The target was the Thoeris anti-defense 2-like domain-containing protein from Eubacterium.

Target sequence: MNIQEATKASIETGKLMVRKDDPFNRKGISEIRINPTDGPDCCVIHVVKNGKEVRRQRCWNPQAADLVSEEWILVD

Starting antibody Fv, numbered sequentially along each chain: VH: QVQLQESGPGLVKPSETLSLTCAVSGYSIIKILLVGWIRQPPGKGLEWIGSILYRRSPSYNPSLKSRVTISVDTSKNQFSLKLSSVTAADTAVYYCAGDEIDSDSKLNWGQGTLVTVSS VL: QSVLTQPPSVSAAPGQKVTISCSGSSSDSFRFYVSWYQQLPGTAPKLLIYDDNKRDSGIPDRFSGSKSGTSATLGITGLQTGDEADYYCGTFIDDNVMVFGGGTKLEIK

This is the structural model for those sequences.
């Protein structure tokens, strides 16, 4: 999915967005998950390592690669 | 294995800018999730200065925010600290730190460098 | 608010056991993993425990960590004179902010 499609699907389902082609995302090891909220926290970064959230930061500041990627998926 | 090495002047004059660099070896800095700086004044506890998550927006200690800048230079595999308008209260051992790149959540620390603020 | 509180000092005899507490001010203080550091006099802090209860490489099993509710605990058994040091807890809180406890001085006898 592109970012627009993934964002709409995320809002509808409550699932988080993951960009598969992000160099930090290593299946089963580490994962950056985005929660695209409309609230004052903006889009929220959730960092997961070995199945556990280790970092959280509000106000995601996307790079150009995040905006143009067609490799967005949803995860629980 | 990621290794971190601080470098910079050991002596800085009052009102000037403290400038330190952390060299990253054993791994590319673009793959390190978090990089940051911690300091310890002589005889005192550990104080977080600031960090950059995911090479994006920095977070800074509110007591230092007006004077601190942390930057990443991916072409040199380095990150830096600048602390402006220093006083004797900024005398400390300065450590750089970075996230472990495997599934563990531990921070890797540099060896530390003493910076003395004195005339 | 995520202020981490440690006792200023603890003391025990050689061969005894000690625990060092690290208390958070709210239930969110320990949302993320806790680490413990040992600082021997005149040296840099050394990682002992990460991910709440995992020993770093080369750390003997007489050092242990645990976390429950708003409290984290470092346990040290079989105390040796070389364990005399300052001990710090540390964790992350929201917005990638790093916090440390004030440190606990362990005195042997």
């Amino acid at each position: 999915m592109n970012i627009q499609e993934a964002t709409k699907a995320s809002i509808e389902t409550g699932k988080l967005m993951v960009r598969k082609d992000d160099p930090f995302n290593r299946k089963g090891i580490s994962e950056i998950r985005i929660n695209p909220t409309d609230g004052p926290d903006c889009c929220v970064i959730h960092v997961v390592k070995n199945g556990k959230e280790v970092r959280r930061q509000r106000c995601w500041n996307p790079q150009a690669a995040d905006l143009v990627s067609e490799e967005w998926i949803l995860v629980d | 294995q990621v290794q971190l090495q601080e470098s910079g002047p050991g002596l800085v004059k009052p009102s000037e800018t403290l400038s330190l660099t952390c060299a990253v070896s054993g791994y590319s800095i673009i793959k390190i999730l978090l990089v940051g700086w911690i300091r310890q004044p002589p005889g005192k506890g550990l104080e977080w200065i600031g960090s950059i998550l995911y090479r994006r927006s920095p977070s800074y200690n509110p007591s230092l925010k007006s004077r601190v800048t942390i930057s990443v230079d991916t072409s040199k595999n380095q990150f830096s600290l600048k602390l402006s308008s220093v006083t004797a209260a900024d005398t400390a051992v300065y450590y750089c730190a970075g996230d472990e790149i495997d599934s563990d959540s531990k921070l890797n620390w540099g060896q530390g460098t003493l910076v003395t603020v004195s005339s | 608010q995520s202020v981490l509180t440690q006792p200023p000092s603890v003391s025990a005899a050689p061969g005894q056991k000690v625990t060092i507490s690290c208390s958070g001010s709210s239930s969110d203080s320990f949302r993320f993993y806790v680490s413990w550091y040992q600082q021997l006099p005149g040296t840099a802090p050394k990682l002992l425990i990460y991910d709440d209860n995992k020993r770093d490489s080369g750390i003997p099993d007489r050092f242990s960590g645990s976390k429950s509710g708003t409290s984290a605990t470092l346990g040290i058994t079989g105390l040796q004179t070389g364990d005399e040091a300052d001990y710090y807890c540390g964790t992350f809180i929201d917005d990638n902010v790093m916090v440390f406890g004030g440190g606990t001085k362990l005195e042997i006898k």

Nothing here was measured experimentally; both the structures and the effects on binding were computational predictions.

The first design combined VH S57N, D104P and S105T. In CDR-H2, S57 had only grazed target Q57 and N61. In CDR-H3, D104 had hydrogen-bonded through its backbone to target K49, and S105 had rested against target V54. With these edits, the binder was predicted to rank above the starting design, and it became the current lead.

VH N57 nestled among target I45, Q57, W60 and N61 and hydrogen-bonded to the backbone of target R58, C59 and N61. VH P104 lay against target K49, while VH T105 bonded to that lysine and still touched target V54. An amide can both donate and accept hydrogen bonds, which probably suited the target backbone around VH N57, although the three edits shared the credit.

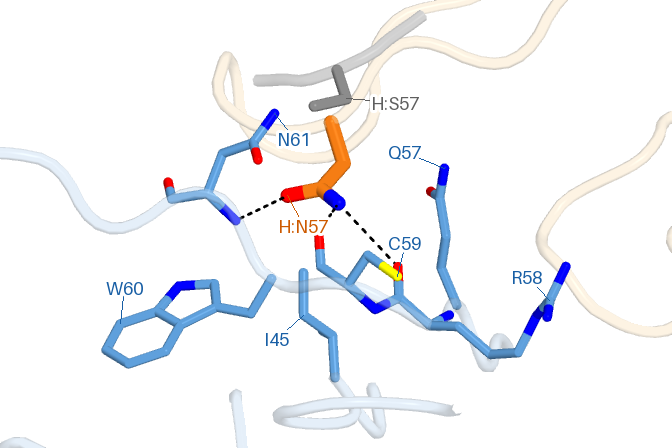
VH S57N beside target I45 and Q57 through N61, with the old side chain gray, the new one orange and target residues blue. Here and below, any dashes link polar atoms that lie close in one sampled model; the text follows the consensus of the predictions, so the two can differ.

The next design made VL D52S and N96Q. D52 had no lasting target contact, whereas N96, in CDR-L3, had paired backbone to backbone with target R56 and touched target Q57. The predicted outcome was a large loss of affinity, and neither edit was kept.

VL S52 stayed out of contact. VL Q96 still touched target Q57 and now bonded to target R55, but the backbone pairing disappeared. The extra methylene may have nudged the loop out of register with the target strand, though its effect was not isolated.

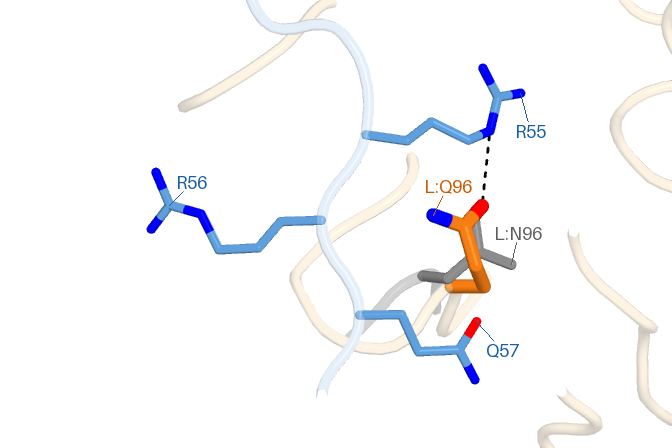
VL N96Q with target R55, R56 and Q57.

VH S59L and D102Q were then tried with VL F92K. VH S59 had brushed target Q57, VH D102 had formed a salt bridge with target R26, and VL F92 had leaned on target R55. The prediction flagged a large affinity loss, so the current lead stood.

VH L59 remained peripheral, and VH Q102 touched target R26 without the charge pairing. VL K92 placed a positive charge beside target R55, where an aromatic ring had been. Removing an attraction while adding a repulsion plausibly accounted for the decline.

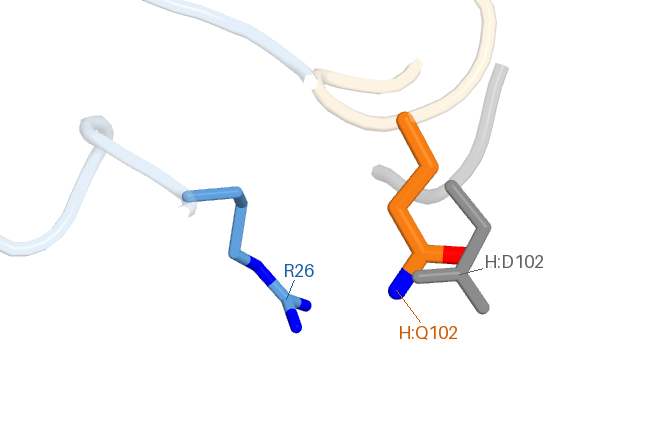
VH D102Q with target R26.

Another design paired VH I32L with VH D99E. I32, in CDR-H1, had made no consistent contact, and D99, in CDR-H3, had formed a salt bridge with target R55. With both installed, the design was expected to prove a superior binder, and it became the current lead.

VH L32 just reached target F24, and VH E99 retained the salt bridge. The longer acid may have met the arginine at a more comfortable distance, but the contacts changed too little to show which edit mattered.

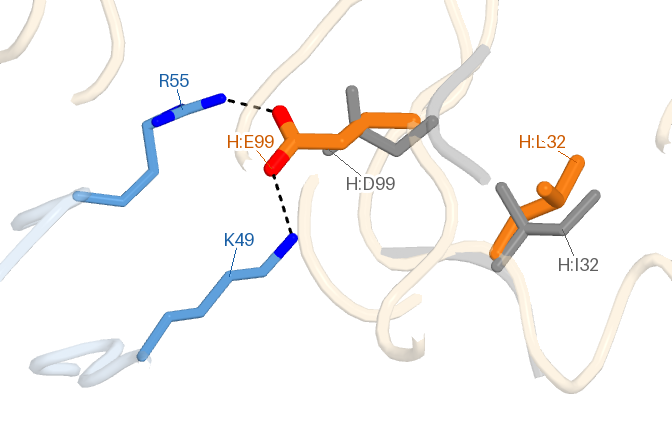
VH D99E and I32L with target K49 and R55.

VH L32F and Y54K followed. L32 had skimmed target F24, while Y54, in CDR-H2, had hydrogen-bonded to target D22 and lain against target D22, F24 and I32. The computed effect on binding was strongly unfavorable, and the pair was dropped.

VH F32 made only the same light contact. VH K54 formed a salt bridge with target D22 and still touched target F24 and I32. A flexible, charged chain was perhaps a poor substitute for a ring on this partly hydrophobic patch, though the bulkier VH F32 could also have contributed.

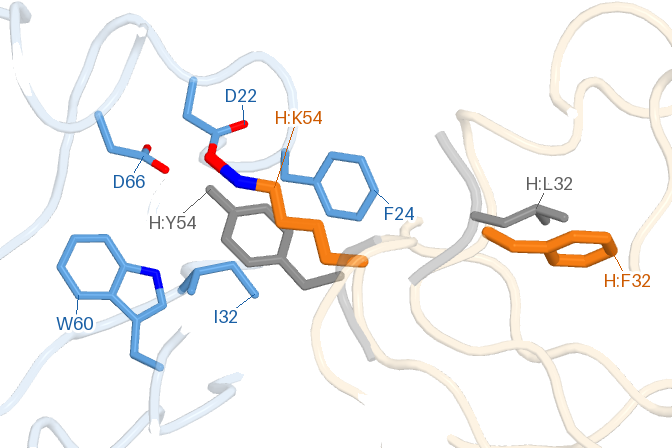
VH Y54K and L32F with target D22, F24, I32, W60 and D66.

VH I101L was tested alone, at a CDR-H3 position that had rested on target F24. As long as it included this edit, the binder was predicted to underperform the current lead, so isoleucine stayed.

Leucine still touched target F24 and added a backbone hydrogen bond to target K49, so the contacts did not explain the result. Isoleucine branches closer to the backbone and may have supported the loop's shape better.

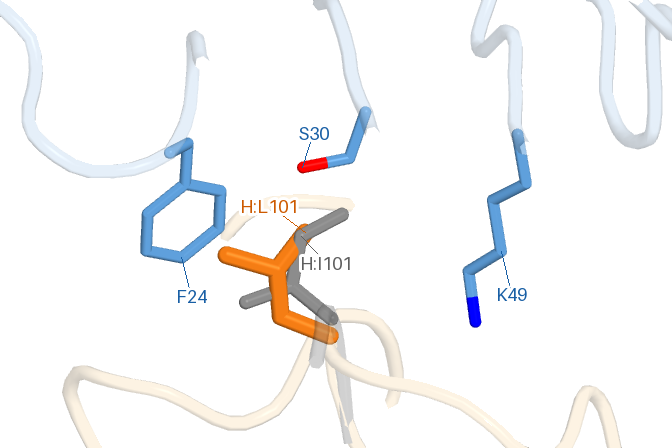
VH I101L with target F24, S30 and K49.

The next design joined VH S59G to VL D95N. VH S59 had lightly touched target Q57. VL D95 had paired with the backbone of target R56 and held target R58 through close contact, a salt bridge and a hydrogen bond to its backbone. With these edits, the binder ranked below the current lead in the prediction and was set aside.

VL N95 preserved everything except the salt bridge, and VH G59 remained marginal. Elsewhere, VL Y33 shifted from target K52 and V54 to R55. The missing negative charge was a plausible cause, although glycine might also have loosened CDR-H2.

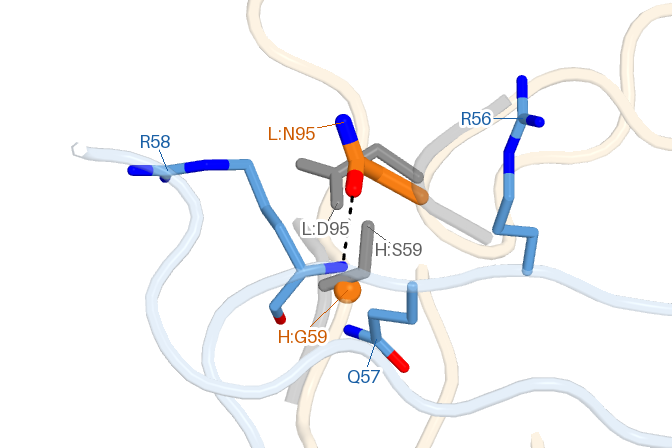
VL D95N and VH S59G with target R56, Q57 and R58.

VH I30F, L32F and Y54R came together. I30 and L32 had each grazed target F24, and Y54 had spanned target D22, F24 and I32. The predicted outcome was a loss of affinity, leaving the current lead unchanged.

VH F30 hardly reached target F24, and VH F32 had no stable contact. Like lysine before it, VH R54 formed a salt bridge with target D22 and kept both hydrophobic neighbors. Charge pairing again seemed unable to replace the tyrosine ring, but both designs also carried VH L32F, which clouded that inference.

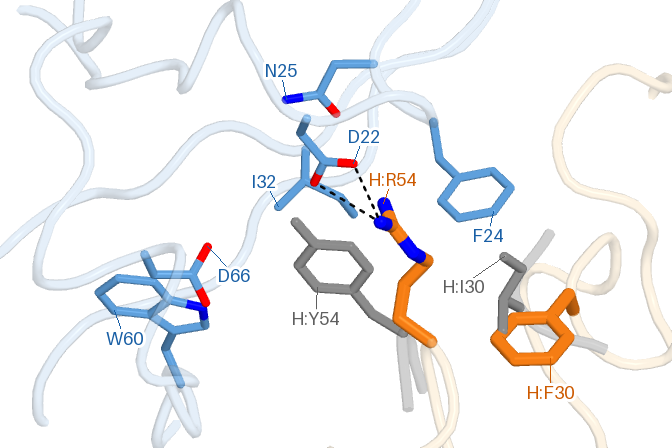
VH Y54R and I30F with target D22, F24, N25, I32, W60 and D66.

VH I30S and I101P were combined with VL S29I. VH I101 had lain against target F24, which VH I30 only brushed, and VL S29 had no regular partner. This design was flagged for a predicted affinity loss and was not carried forward.

VH P101 left target F24 for R26 and made a backbone hydrogen bond to target S30. The other two positions gained nothing. Proline's rigidity may have reshaped CDR-H3 unhelpfully, consistent with a preference for isoleucine there, though the cause could not be assigned to one edit.

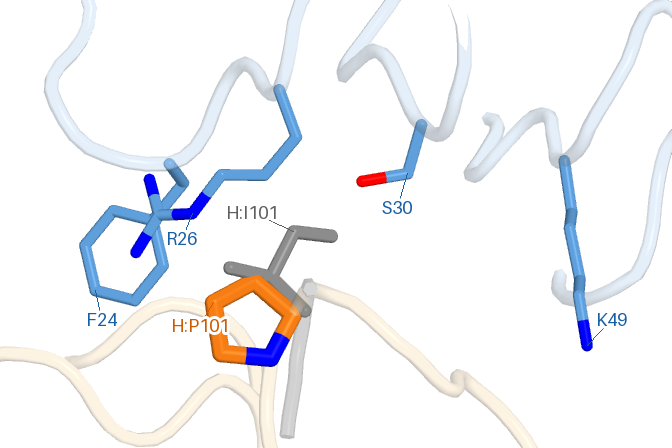
VH I101P with target F24, R26, S30 and K49.

The following design made VH I30V with VL Y33F and F92R. VH I30 had skimmed target F24, VL Y33 had covered target K52 and V54, and VL F92 had leaned on target R55. With these installed, it was expected to prove a far inferior binder, and it was discarded.

No reliable bound arrangement emerged, so new contacts could not be read. Still, both designs that put a cation at VL 92 fared very poorly, suggesting repulsion from target R55 or a need for the aromatic ring.

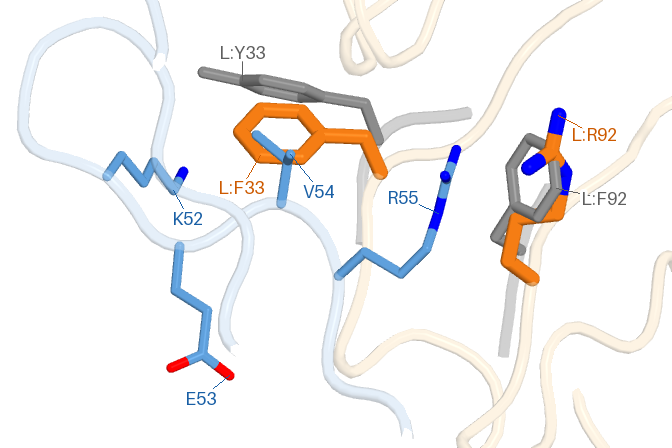
VL Y33F and F92R with target K52, E53, V54 and R55.

VL D94Q changed a single CDR-L3 residue that had sat against target R56 and formed a salt bridge with it. Its modelled effect on binding was unfavorable, and aspartate was retained.

Glutamine still touched the arginine but could not balance its charge. A few other contacts also vanished, including the hydrogen bond from VL N96 to target Q57. Because the edit stood alone, it gave fairly direct evidence that this basic strand favored an acidic partner.

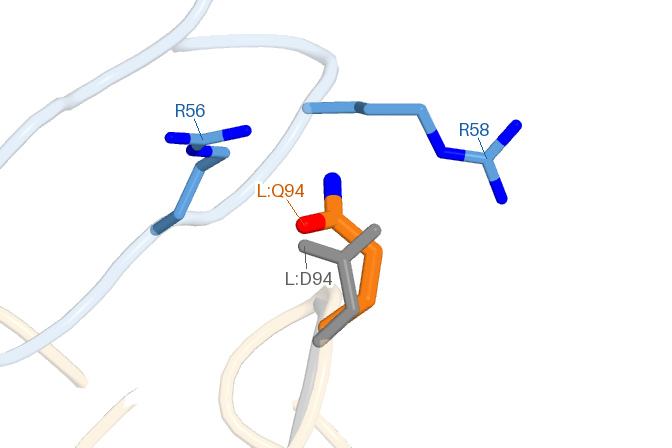
VL D94Q with target R56 and R58.

VH Y54L was then paired with VH S59T. Y54 had bonded to target D22 while contacting target F24 and I32, and S59 had just reached target Q57. With this pair included, the binder was expected to fall short of the current lead, which stayed in place.

VH T59 gained a hydrogen bond to target Q57. VH L54 kept the hydrophobic contacts but lost target D22, hinting that a nonpolar side chain did only part of tyrosine's job.

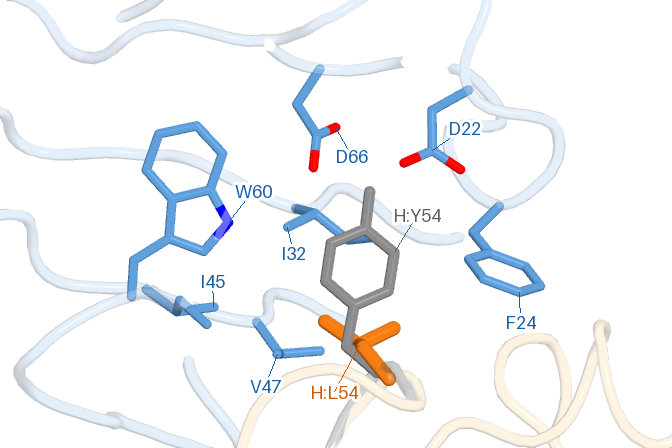
VH Y54L with target D22, F24, I32, I45, V47, W60 and D66.

VL D95S revisited, on its own, the aspartate that had engaged target R58 and the backbone of target R56. With this edit, the binder was predicted to rank below the current lead, and serine was not adopted.

Both hydrogen bonds to the target backbone survived, but the salt bridge and packing with target R58 did not. Serine and asparagine thus pointed the same way: a neutral side chain could maintain those bonds, yet an acid probably suited the arginine-rich surroundings better.

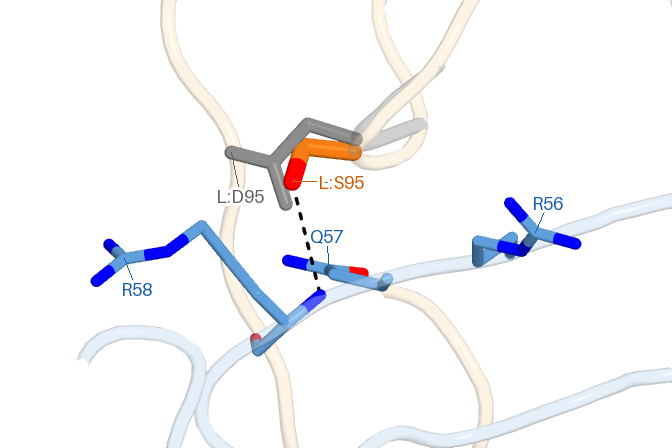
VL D95S with target R56, Q57 and R58.

VH K31L replaced a CDR-H1 lysine that had made only glancing contact with target F24. The predicted outcome was a gain of affinity, and this design became the current lead.

VH L31 settled against target P23, while VH R55 gained contact with target F24 and VH I101 with target R26. Leucine probably matched the nonpolar part of this target loop better than lysine had. VH L53 lost target I45, and the salt bridge between VL D95 and target R58 also lapsed, so that particular bridge was apparently dispensable while the acid remained.

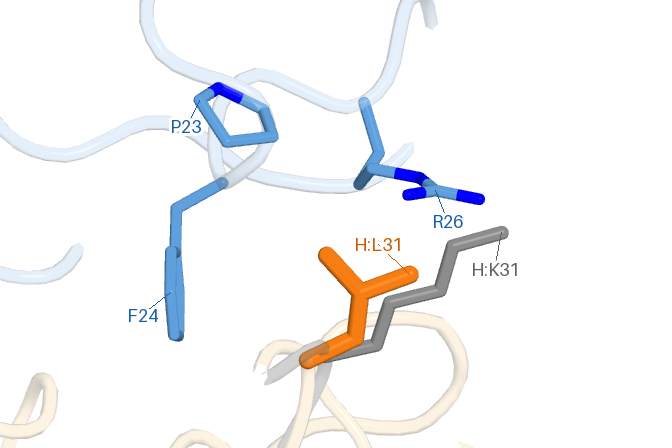
VH K31L with target P23, F24 and R26.

VH Y54N and R55K altered neighbors in CDR-H2. Y54 had engaged target D22, F24 and I32, and VH R55 had touched target F24 and bonded through its backbone to target Q63. The prediction flagged an affinity loss, and both edits were left behind.

VH N54 kept target F24 and I32 but lost D22, while VH K55 kept only its backbone bond. Although VH R56 picked up a salt bridge with target D22, the two smaller side chains likely covered this patch less completely.

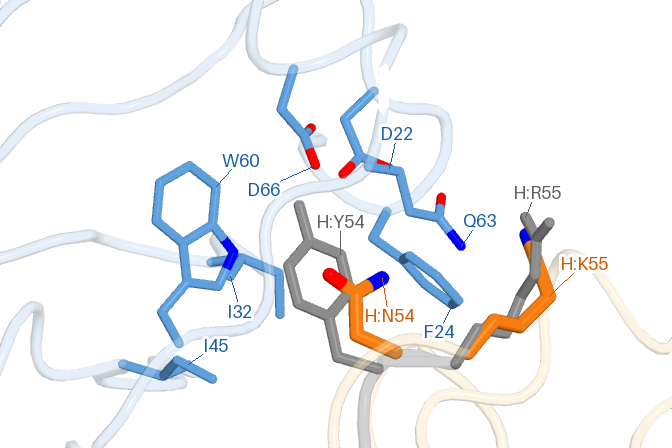
VH Y54N and R55K with target D22, F24, I32, I45, W60, Q63 and D66.

VH N57G removed the side chain that had fitted among target I45, Q57, W60 and N61 and bonded to the nearby target backbone. As long as glycine occupied this position, the binder was predicted to underperform the current lead, so asparagine stayed.

VH G57 made only a backbone hydrogen bond to target Q57, and VH Y54 moved from target D22 to W60. This single edit supported a contribution from the asparagine itself, probably both in gripping the target and in positioning its own loop.

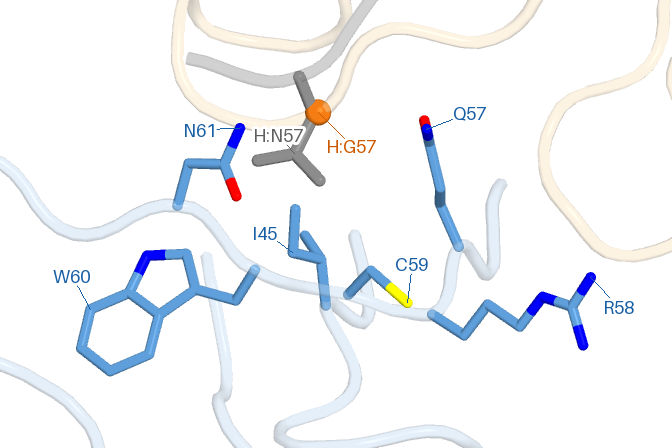
VH N57G with target I45 and Q57 through N61.

The best design overall carried VH K31L, I32L, S57N, D99E, D104P and S105T, with VL unchanged. As a predicted binder, it ranked far above the start.

Final sequences: VH: QVQLQESGPGLVKPSETLSLTCAVSGYSIILLLLVGWIRQPPGKGLEWIGSILYRRNPSYNPSLKSRVTISVDTSKNQFSLKLSSVTAADTAVYYCAGEEIDSPTKLNWGQGTLVTVSS VL: QSVLTQPPSVSAAPGQKVTISCSGSSSDSFRFYVSWYQQLPGTAPKLLIYDDNKRDSGIPDRFSGSKSGTSATLGITGLQTGDEADYYCGTFIDDNVMVFGGGTKLEIK

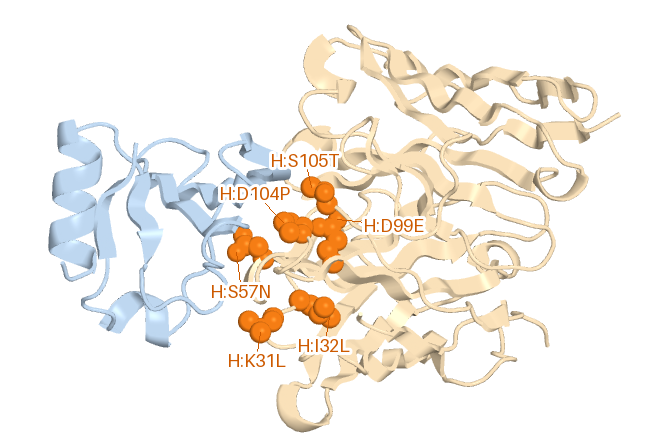
The whole final complex, with the target pale blue, the binder pale orange and side chains that differ from the start as orange spheres.

Taken together, the predictions favored a binder that met the target's arginines with acids: VH E99 at target R55, VH D102 at target R26, and VL D94 and D95 along target R56 and R58. Single edits supported the two VL acids most directly. Hydrogen bonds to the target backbone also carried the modelled interface, through the amide of VH N57 and the backbone pairing of VL D95 and N96.

Around target P23 and F24, the predictions favored well-fitted hydrophobic side chains, notably leucine at VH 31 and isoleucine at VH 101. At VH 54 they favored tyrosine, which offered a ring to target F24 and I32 and a hydrogen bond to target D22, although its replacements always came with other edits.

The changes to avoid, on these predictions, were neutralizing the CDR-L3 acids, stripping the side chain from VH 57 and replacing VH I101, even with its isomer. Less certainly, they included lengthening VL 96 and exchanging the aromatic ring at VL 92 for a positive charge beside target R55.